# Designing a Minibinder Against a CheW-like Domain-Containing Protein

The target is a CheW-like domain-containing protein from Bacteria; the sequence may be one domain of it: MTVSRSTGDHRRTSKLFLLFRMEGDRYALDAREVVEVLPLLRLKRIPEAPEWVAGVFSHRGVLVPVLDLCAMAFGRAALARTSTRIVLVEYRARQDREPVWLGLILEQATDTLRCEPSAFRDYGLDNGGARYLGPVYEGPRGLVQWVRVEALLPDEVRALLFPPECGEGTA

The binder is a minibinder of 69 residues, and this is its starting sequence: MSEDLDDEQRFIINYLIEAERDNGQGMSPEEEELFDEFINTSDEEKRRYLYEKLEEEVYERYPYFRRRR

Computed backbone of the complex, before any changes:
Amino acid sequence: MTVSRSTGDHRRTSKLFLLFRMEGDRYALDAREVVEVLPLLRLKRIPEAPEWVAGVFSHRGVLVPVLDLCAMAFGRAALARTSTRIVLVEYRARQDREPVWLGLILEQATDTLRCEPSAFRDYGLDNGGARYLGPVYEGPRGLVQWVRVEALLPDEVRALLFPPECGEGTA
Amino acid sequence: MSEDLDDEQRFIINYLIEAERDNGQGMSPEEEELFDEFINTSDEEKRRYLYEKLEEEVYERYPYFRRRR
Repeated sequence: MTVSRSTGDHRRTSKLFLLFRMEGDRYALDAREVVEVLPLLRLKRIPEAPEWVAGVFSHRGVLVPVLDLCAMAFGRAALARTSTRIVLVEYRARQDREPVWLGLILEQATDTLRCEPSAFRDYGLDNGGARYLGPVYEGPRGLVQWVRVEALLPDEVRALLFPPECGEGTA
Repeated sequence: MSEDLDDEQRFIINYLIEAERDNGQGMSPEEEELFDEFINTSDEEKRRYLYEKLEEEVYERYPYFRRRR
């Protein structure tokens, strides 16, 4: 291997994160889980779903359920600004199946961060019942908390949004 | 004008995401520097120049992005 000072070699071990904010604090999604960043769109409401399930929309012929993360984490709906976006992610609703699309309404989804995953540390924060909140990166511009897409949905809501088809109930 | 900027920013972010998923190669160091400047500059004329440079790289690498705006 040729010794290189280029940032290209460094980036092979780093990850790109999409940054966003909730209640003024910064959070991150692993960009490899992100499919596409869309503008905020009108959604069809789902009757009797939790208030933080914002609705559904059709994207490229696929019906996509959408969560409002600020509502889920803090009980307050995301602000409808041009920087508020629907971030489409790959979500593994079933371990034995291909990932499905899940939309996330995220405020200020306007910047990225490249850093080593090992730079995120567990500082023993009490995340309450928010199991989707992961380790924290202490950067020069403050803290960033990793959001784990795989942990976003409780079992009962997952079943509501991604029900198994008839005849697919085998383990 | 700020709505156009938000659309341009979102377009480049989608390029960064696509590049990151594409065999894990990500952006070149040059592209990352251009993106950092694009996000952080308050000079509208410089921002427009940076977007044009980034847009050229996007279309060169992913021609189908012309249809995703």

Every structure and every binding outcome described here was computed; none of these binders was made or tested in a laboratory.

## Trial 1: I13S + R68D

The first trial replaced Ile13, in the binder's first helix, with serine, and Arg68, in the loop near its C-terminal end, with aspartate. Binding verdict, I13S + R68D in the binder: worsened, by prediction. Ile13 had rested against the target's Thr110, and Ser13 made only slight contact there. The binder's Gln9 also lost its contact with Thr110. Arg68 had formed a salt bridge with the target's Glu36, though it sat near the like-charged Arg60; Asp68 made no lasting contact. A likely reason is that serine is too small and polar to replace isoleucine's nonpolar contact, but the loss of the salt bridge may have contributed. The starting design remained the best design so far.

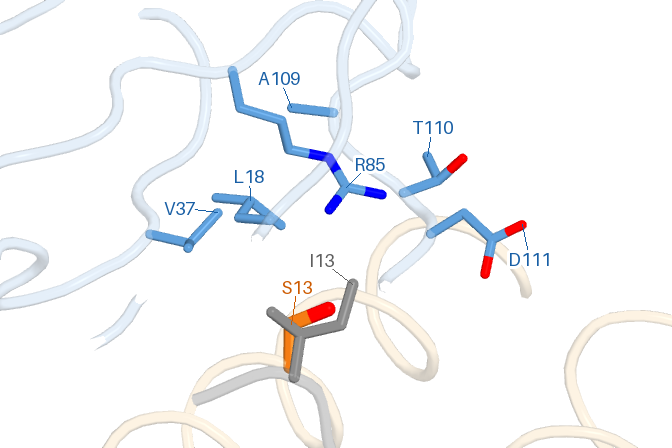
I13S in close-up, with the old side chain gray, the new one orange and target residues, including Val37, Thr110 and Asp111, blue. In every panel, a dashed line is a polar contact in that particular model; the text goes by what most predictions agree on, which may be fewer bonds.

## Trial 2: G24E + P29V

Gly24, in the loop after the first helix, became glutamate, and Pro29, in the second helix, became valine. Against the target, the G24E + P29V form was predicted to perform on a par with the best design so far. Gly24 had only grazed the target's Arg32, and Pro29 had only grazed its Arg11; both replacements left even those slight contacts behind. Since so little was there to lose, an unchanged prediction is unsurprising. Neither replacement was carried forward.

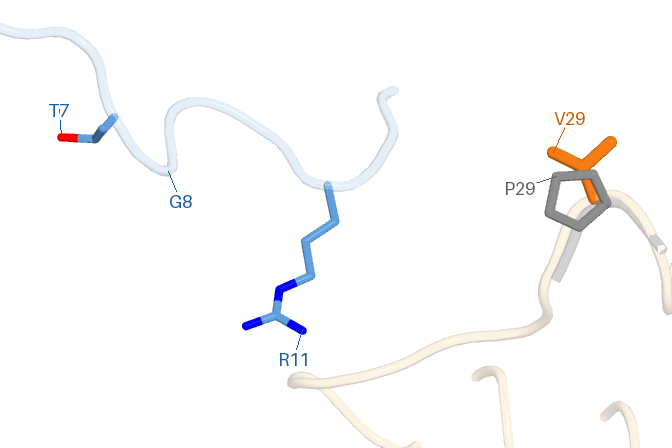
P29V in close-up, with the target's Thr7, Gly8 and Arg11.

## Trial 3: I17L + E20D

Both replacements lay in the first helix: Ile17 became leucine and Glu20 became aspartate. If the binder is edited by I17L + E20D, it is expected to bind the target far less strongly. Ile17 had rested against the target's Val34. Glu20 had done more: its side chain hydrogen-bonded to the backbone of Leu16, touched that residue and formed a salt bridge with Arg114, while its own backbone hydrogen-bonded to Arg32. The variant's predicted placement was too uncertain to say which contacts survived. Aspartate keeps the negative charge but is shorter, so it may not have reached the same partners. The pair was not separated, and the starting design was kept.

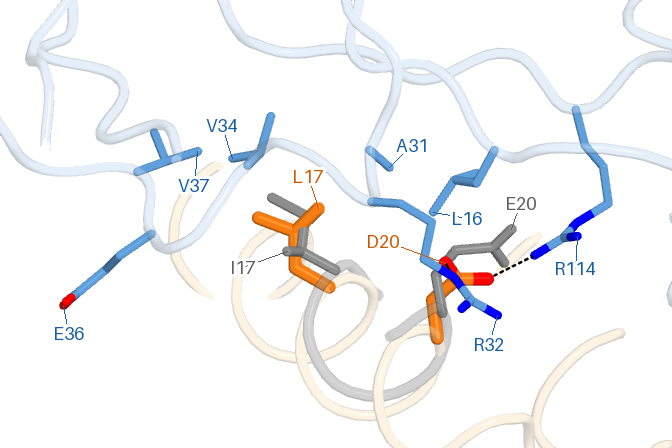
I17L + E20D in close-up, with target residues including Leu16, Arg32, Val34 and Arg114.

## Trial 4: E20I + R21K

This trial replaced Glu20 with isoleucine and its neighbor Arg21 with lysine. Think of E20I + R21K as a large downgrade to predicted binding. Arg21's side chain had hydrogen-bonded to the backbones of the target's Arg32 and Val34, lain against Arg32 and formed a salt bridge with Glu90. Glu20 had the contacts described in the previous trial. Once more the modelled complex was too unsure for new contacts to be read. Isoleucine carries no charge with which to pair with Arg114, a plausible cause, although the lysine was never tested without it. The best design so far did not change.

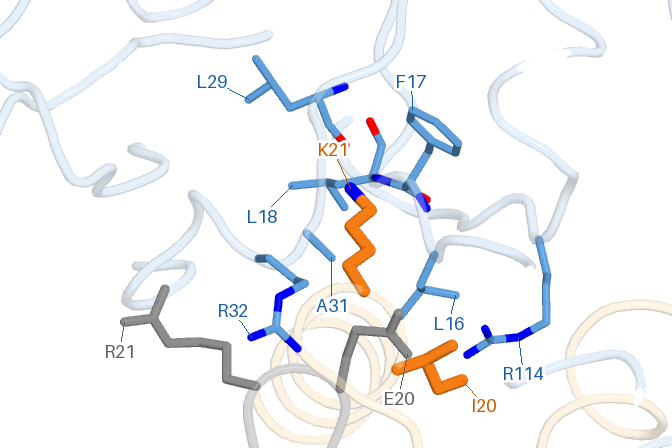
E20I + R21K, with the variant laid onto the earlier design's pose, near the target's Leu16, Arg32 and Arg114.

## Trial 5: Q25G + M27L

Two residues in the loop between the first and second helices were replaced, Gln25 by glycine and Met27 by leucine. Binding verdict, Q25G + M27L in the binder: steady, by prediction. Gln25 had made no lasting contact, and Gly25 came only lightly against the target's Arg11. Met27's faint contacts with Arg11 and Arg114 disappeared. Elsewhere, the binder's Gln9 lost both its hydrogen bond to Arg85 and its contact with Thr110, yet the prediction held, which suggests that Gln9's contacts counted for little. The starting design still stood.

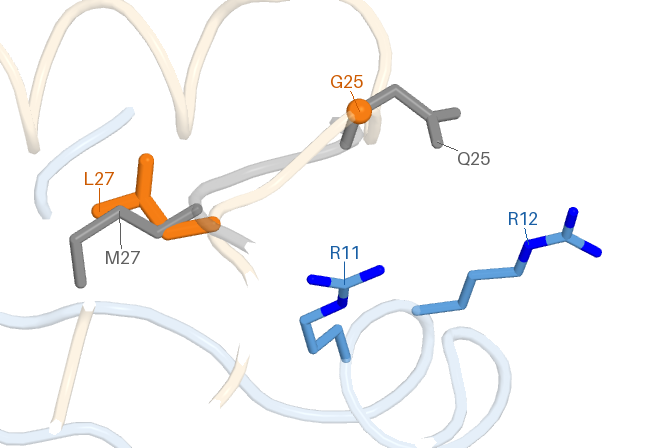
Q25G + M27L in close-up, with the target's Arg11 and Arg12.

## Trial 6: Q9D + E20V

In the first helix, Gln9 became aspartate and Glu20 became valine. Against the target, the Q9D + E20V form was predicted to perform far worse than the best design so far. Gln9 had hydrogen-bonded to the target's Arg85 and touched Thr110, while Glu20 had held Leu16, Arg32 and Arg114. The variant's pose could not be predicted reliably, so its contacts are unknown. Valine, like isoleucine before it, cannot supply the negative charge that faced Arg114, and this probably mattered, though Q9D may have added to the harm. Neither replacement was kept.

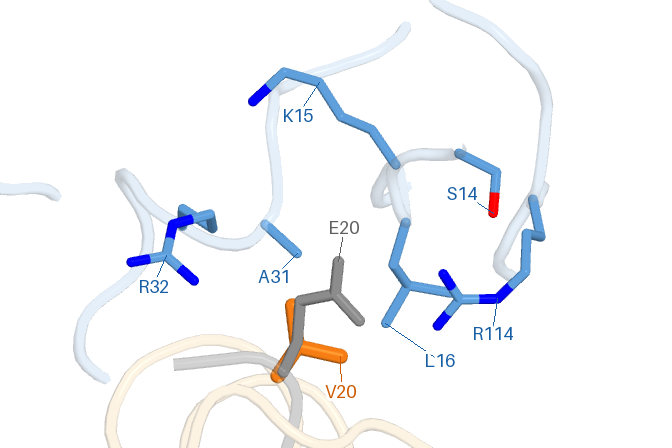
E20V, with the variant laid onto the earlier design's pose, near target residues including Leu16, Arg32 and Arg114.

## Trial 7: D6Q + R21A

Asp6, early in the first helix, became glutamine, and Arg21 became alanine. If the binder is edited by D6Q + R21A, it is predicted to bind the target about as strongly as before. Asp6 had hydrogen-bonded to the target's Thr82 and touched it, with a backbone hydrogen bond to Arg85. Gln6 kept the backbone bond, added a side-chain bond to Arg85 and touched both Thr82 and Ser83. Ala21 lost every lasting contact that Arg21 had made. Gln9 again lost its contacts, while Met27 gained a backbone hydrogen bond to Arg11. The gains near residue 6 may have offset the loss at residue 21, but the paired test cannot show it. The starting design was retained.

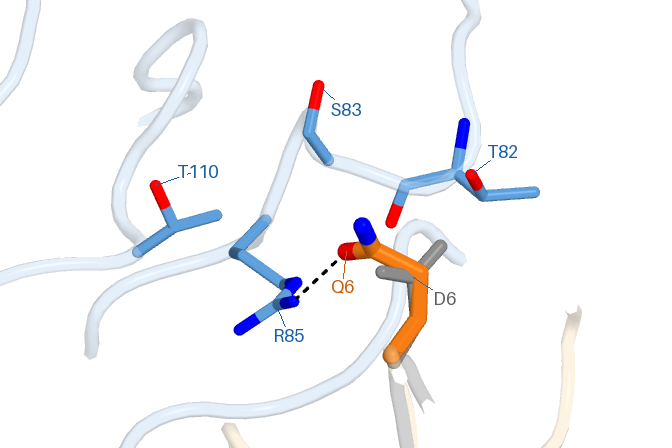
D6Q in close-up, with the target's Thr82, Ser83, Arg85 and Thr110.

## Trial 8: Q9K + L16E

Gln9 became lysine and Leu16, farther along the same helix, became glutamate. Think of Q9K + L16E as an upgrade to predicted binding. The binder's Leu16 had only skimmed the target's own Leu16 and Thr112. Glu16 lay firmly against both and hydrogen-bonded to Thr112. Lys9 made no lasting contact, so Gln9's interactions were lost. Arg10 gained a side-chain hydrogen bond to the backbone of Val37, whereas Glu32 lost its salt bridge with Arg114 and Phe35 its contact with Thr112. Glutamate's polarity suits a threonine partner, and that may explain part of the gain. Both replacements were carried forward in the new best design so far.

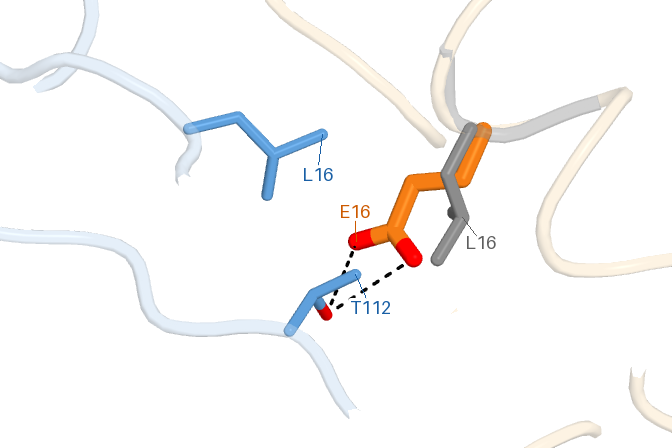
L16E in close-up, with the target's Leu16 and Thr112.

## Trial 9: E3L + R21L

Glu3, near the start of the first helix, and Arg21 were both replaced with leucine. Binding verdict, E3L + R21L in the binder: much worsened, by prediction. Glu3 had touched the target's Thr82, and Leu3 did not. Leu21 still lay against Arg32, but the contact with Val34, the hydrogen bonds to the backbones of Arg32 and Val34, and the salt bridge with Glu90 were gone. Those losses alone do not explain the result, because R21A had also given them up in an earlier design without a predicted penalty. The design carrying Lys9 and Glu16 was kept.

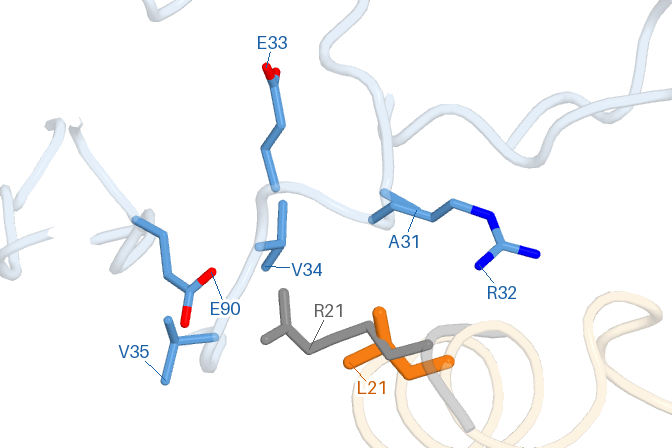
R21L in close-up, with target residues including Arg32, Val34 and Glu90.

## Trial 10: D6M + N23T

Asp6 became methionine, and Asn23, near the end of the first helix, became threonine. Against the target, the D6M + N23T form was predicted to perform better than the best design so far. Met6 gave up Asp6's side-chain hydrogen bond to Thr82 but lay against both Thr82 and Ser83, and it kept the backbone hydrogen bond to Arg85. Position 23 had no lasting target contact before or after. Methionine's longer, nonpolar side chain may account for the wider contact, though N23T was not tested separately. Both replacements joined Lys9 and Glu16 in the best design so far.

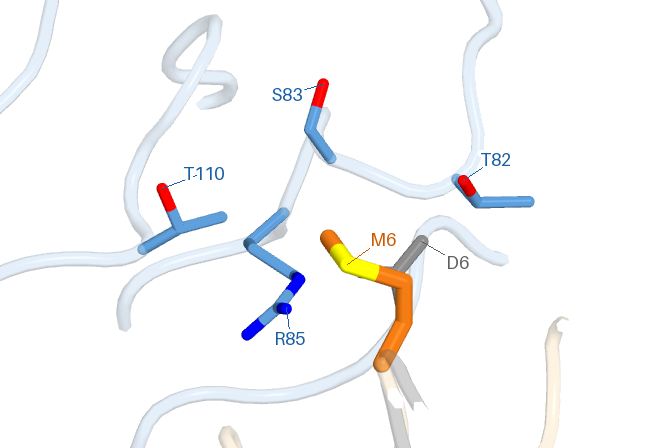
D6M in close-up, with the target's Thr82, Ser83, Arg85 and Thr110.

## Trial 11: R10E + I13F

Arg10 became glutamate and Ile13 became phenylalanine, both in the first helix. If the binder is edited by R10E + I13F, it is expected to bind the target far less strongly. Arg10 had hydrogen-bonded to the backbone of Val37 and lain against Val37, Leu38, Pro39 and Arg85; Glu10 merely grazed Arg85. Phe13 reached much more of the target than Ile13 had, touching Leu18, Val37, Ala109, Thr110, Asp111 and Thr112. Gly24 also gained a backbone hydrogen bond to Arg32, but Met6 lost its bond to Arg85 and Asn14 its contact with Val37. The broader aromatic contact evidently did not make up for what was lost, perhaps chiefly at Arg10. Neither replacement was kept.

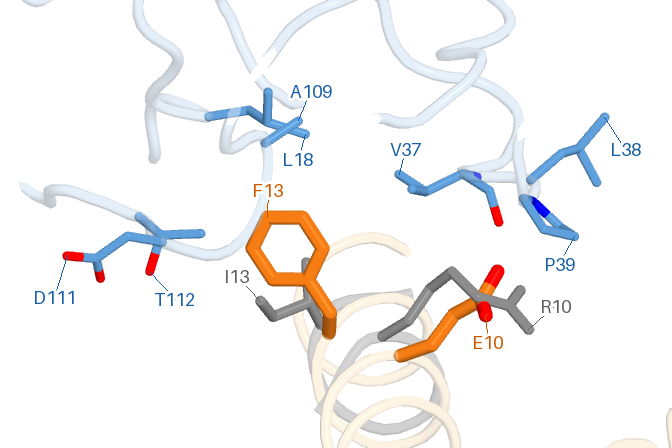
R10E + I13F in close-up, with target residues including Val37, Leu38, Pro39 and Thr112.

## Trial 12: S28T + E45R

Ser28, in the loop before the second helix, became threonine, and Glu45, in the third helix, became arginine. Think of S28T + E45R as a neutral edit for predicted binding. Residue 28 brushed the target's Arg11 both before and after, and residue 45 had no lasting target contact in either form. Serine and threonine are chemically similar, which fits the small change at the loop. The best design so far was left as it was.

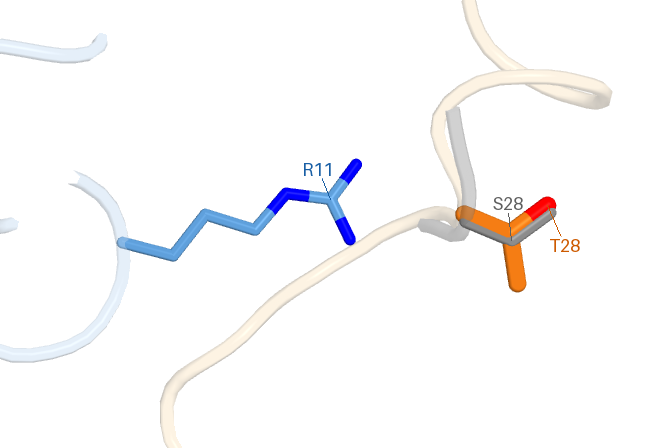
S28T in close-up, with the target's Arg11.

## Trial 13: E16R + E20R

The two glutamates at positions 16 and 20 of the first helix were both replaced with arginine. Binding verdict, E16R + E20R in the binder: much worsened, by prediction. Arg16 still touched the target's Leu16 and hydrogen-bonded to Thr112, but now stood near the like-charged Arg114. Glu20 had formed salt bridges with Arg32 and Arg114, besides its contacts with Leu16; Arg20 kept only a hydrogen bond to the backbone of Ser14. The whole pose shifted, and Arg10 lost its contact with Leu38 and Glu32 its salt bridge with Arg11. Reversing the charge opposite target arginines is the likely cause. Both glutamates stayed in the best design so far.

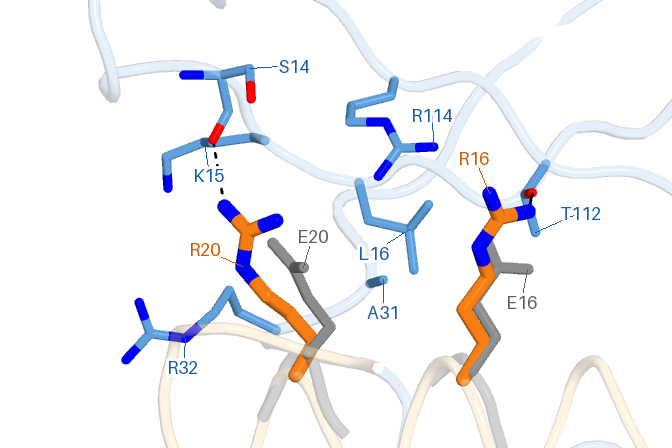
E16R + E20R in close-up, with target residues including Leu16, Arg32, Thr112 and Arg114.

## Trial 14: M27H + D36F

Met27, in the loop, became histidine, and Asp36, in the second helix, became phenylalanine. Against the target, the M27H + D36F form was predicted to perform far worse than the best design so far. Met27's backbone had hydrogen-bonded to Arg11, and His27 only grazed that residue. Position 36 had no lasting target contact in either form. One lost hydrogen bond seems too little to explain so large a drop, and the contacts offer no further reason. Neither replacement was adopted.

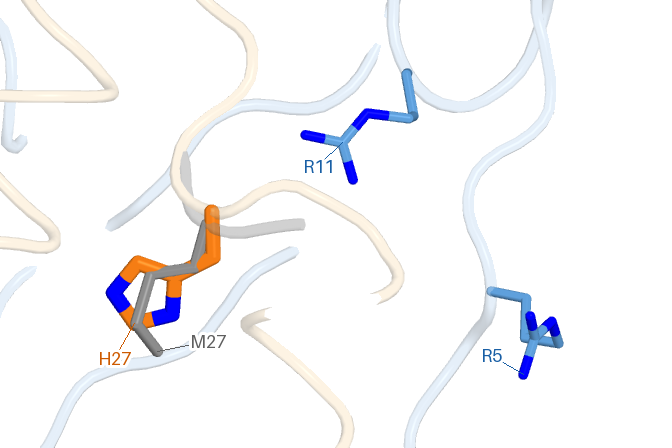
M27H in close-up, with the target's Arg5 and Arg11.

## Trial 15: M6F + I13K

Met6 became phenylalanine and Ile13 became lysine. If the binder is edited by M6F + I13K, it is predicted to bind the target far less strongly. Met6 had rested against Thr82 and Ser83 with its backbone bonded to Arg85, and Ile13 had rested against Thr110. The variant's placement was too doubtful for its contacts to be described. Lysine puts a charge where a nonpolar side chain had been, a possible cause, but phenylalanine's share is unknown. Met6 and Ile13 were retained.

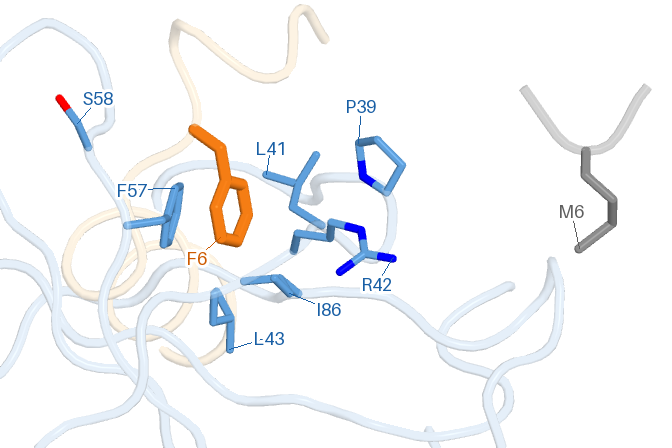
M6F, with the variant laid onto the earlier design's pose, near target residues including Pro39, Leu41, Phe57 and Ile86.

## Trial 16: I39F + R68D

Ile39, in the second helix, became phenylalanine, and Arg68 again became aspartate, this time in the improved design. Think of I39F + R68D as a downgrade to predicted binding. Ile39 had made no lasting contact, and Phe39 only brushed Thr110. Arg68 no longer had its salt bridge with Glu36 in this design and merely sat near the like-charged Arg60; Asp68 had no lasting contact. The contacts therefore do not explain the decline. The best design so far was unchanged.

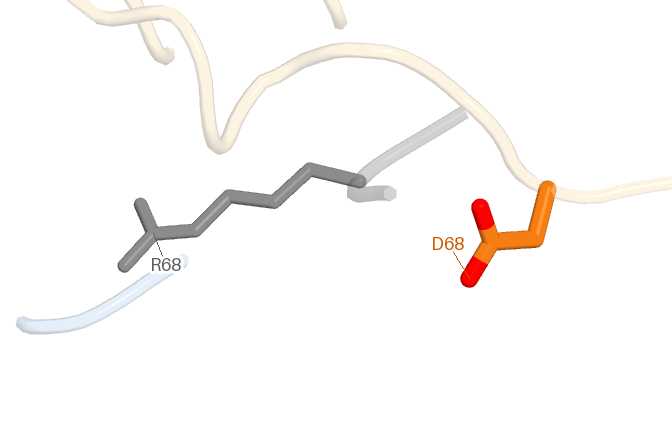
R68D, with the old binder laid onto the new pose; no target residue is close enough to be drawn.

## The final design

The overall best was the design from trial 10, which carried D6M + Q9K + L16E + N23T and was predicted to bind far better than the start. Its sequence is: MSEDLMDEKRFIINYEIEAERDTGQGMSPEEEELFDEFINTSDEEKRRYLYEKLEEEVYERYPYFRRRR

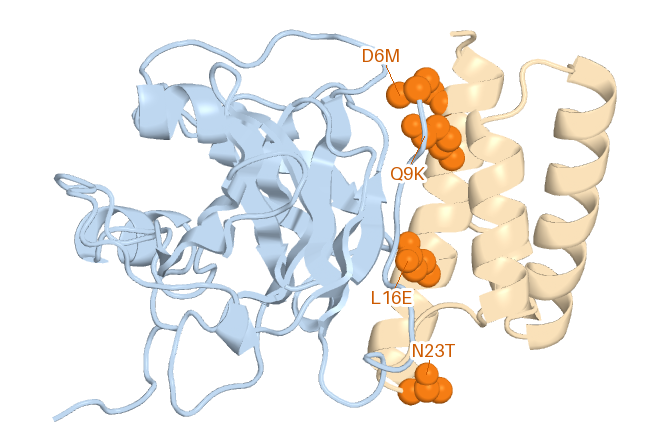
The whole final complex, with the target pale blue, the binder pale orange and the side chains that differ from the start shown as orange spheres.

## What this target wants from a binder

The predictions favor a first helix that carries most of the interface. Position 20 gave the most consistent lesson: a glutamate faced the target's Arg32 and Arg114, and aspartate, isoleucine, valine and arginine all came with large predicted losses, though each arrived with a partner. Glutamate also appeared to suit position 16, beside Leu16 and Thr112.

At position 13, a mid-sized nonpolar side chain such as isoleucine is favored against Thr110; serine, phenylalanine and lysine all accompanied losses, again in pairs. Position 6 seemed to accept methionine or glutamine near Thr82 and Ser83, with methionine in the better design and phenylalanine in a poor one. Arginine is the safer choice at position 10, where it met Val37, Leu38 and Pro39. Position 21 is less settled: alanine was tolerated once, while lysine and leucine appeared in much weaker variants.

Asn14 and Glu32 also made contacts but were never replaced, so their importance is untested. The predictions advise against positive charge opposite Arg32 and Arg114, and against aspartate at position 68, whose harm the contacts only partly explain. They also show that more contact is not always better, as Phe13 demonstrated.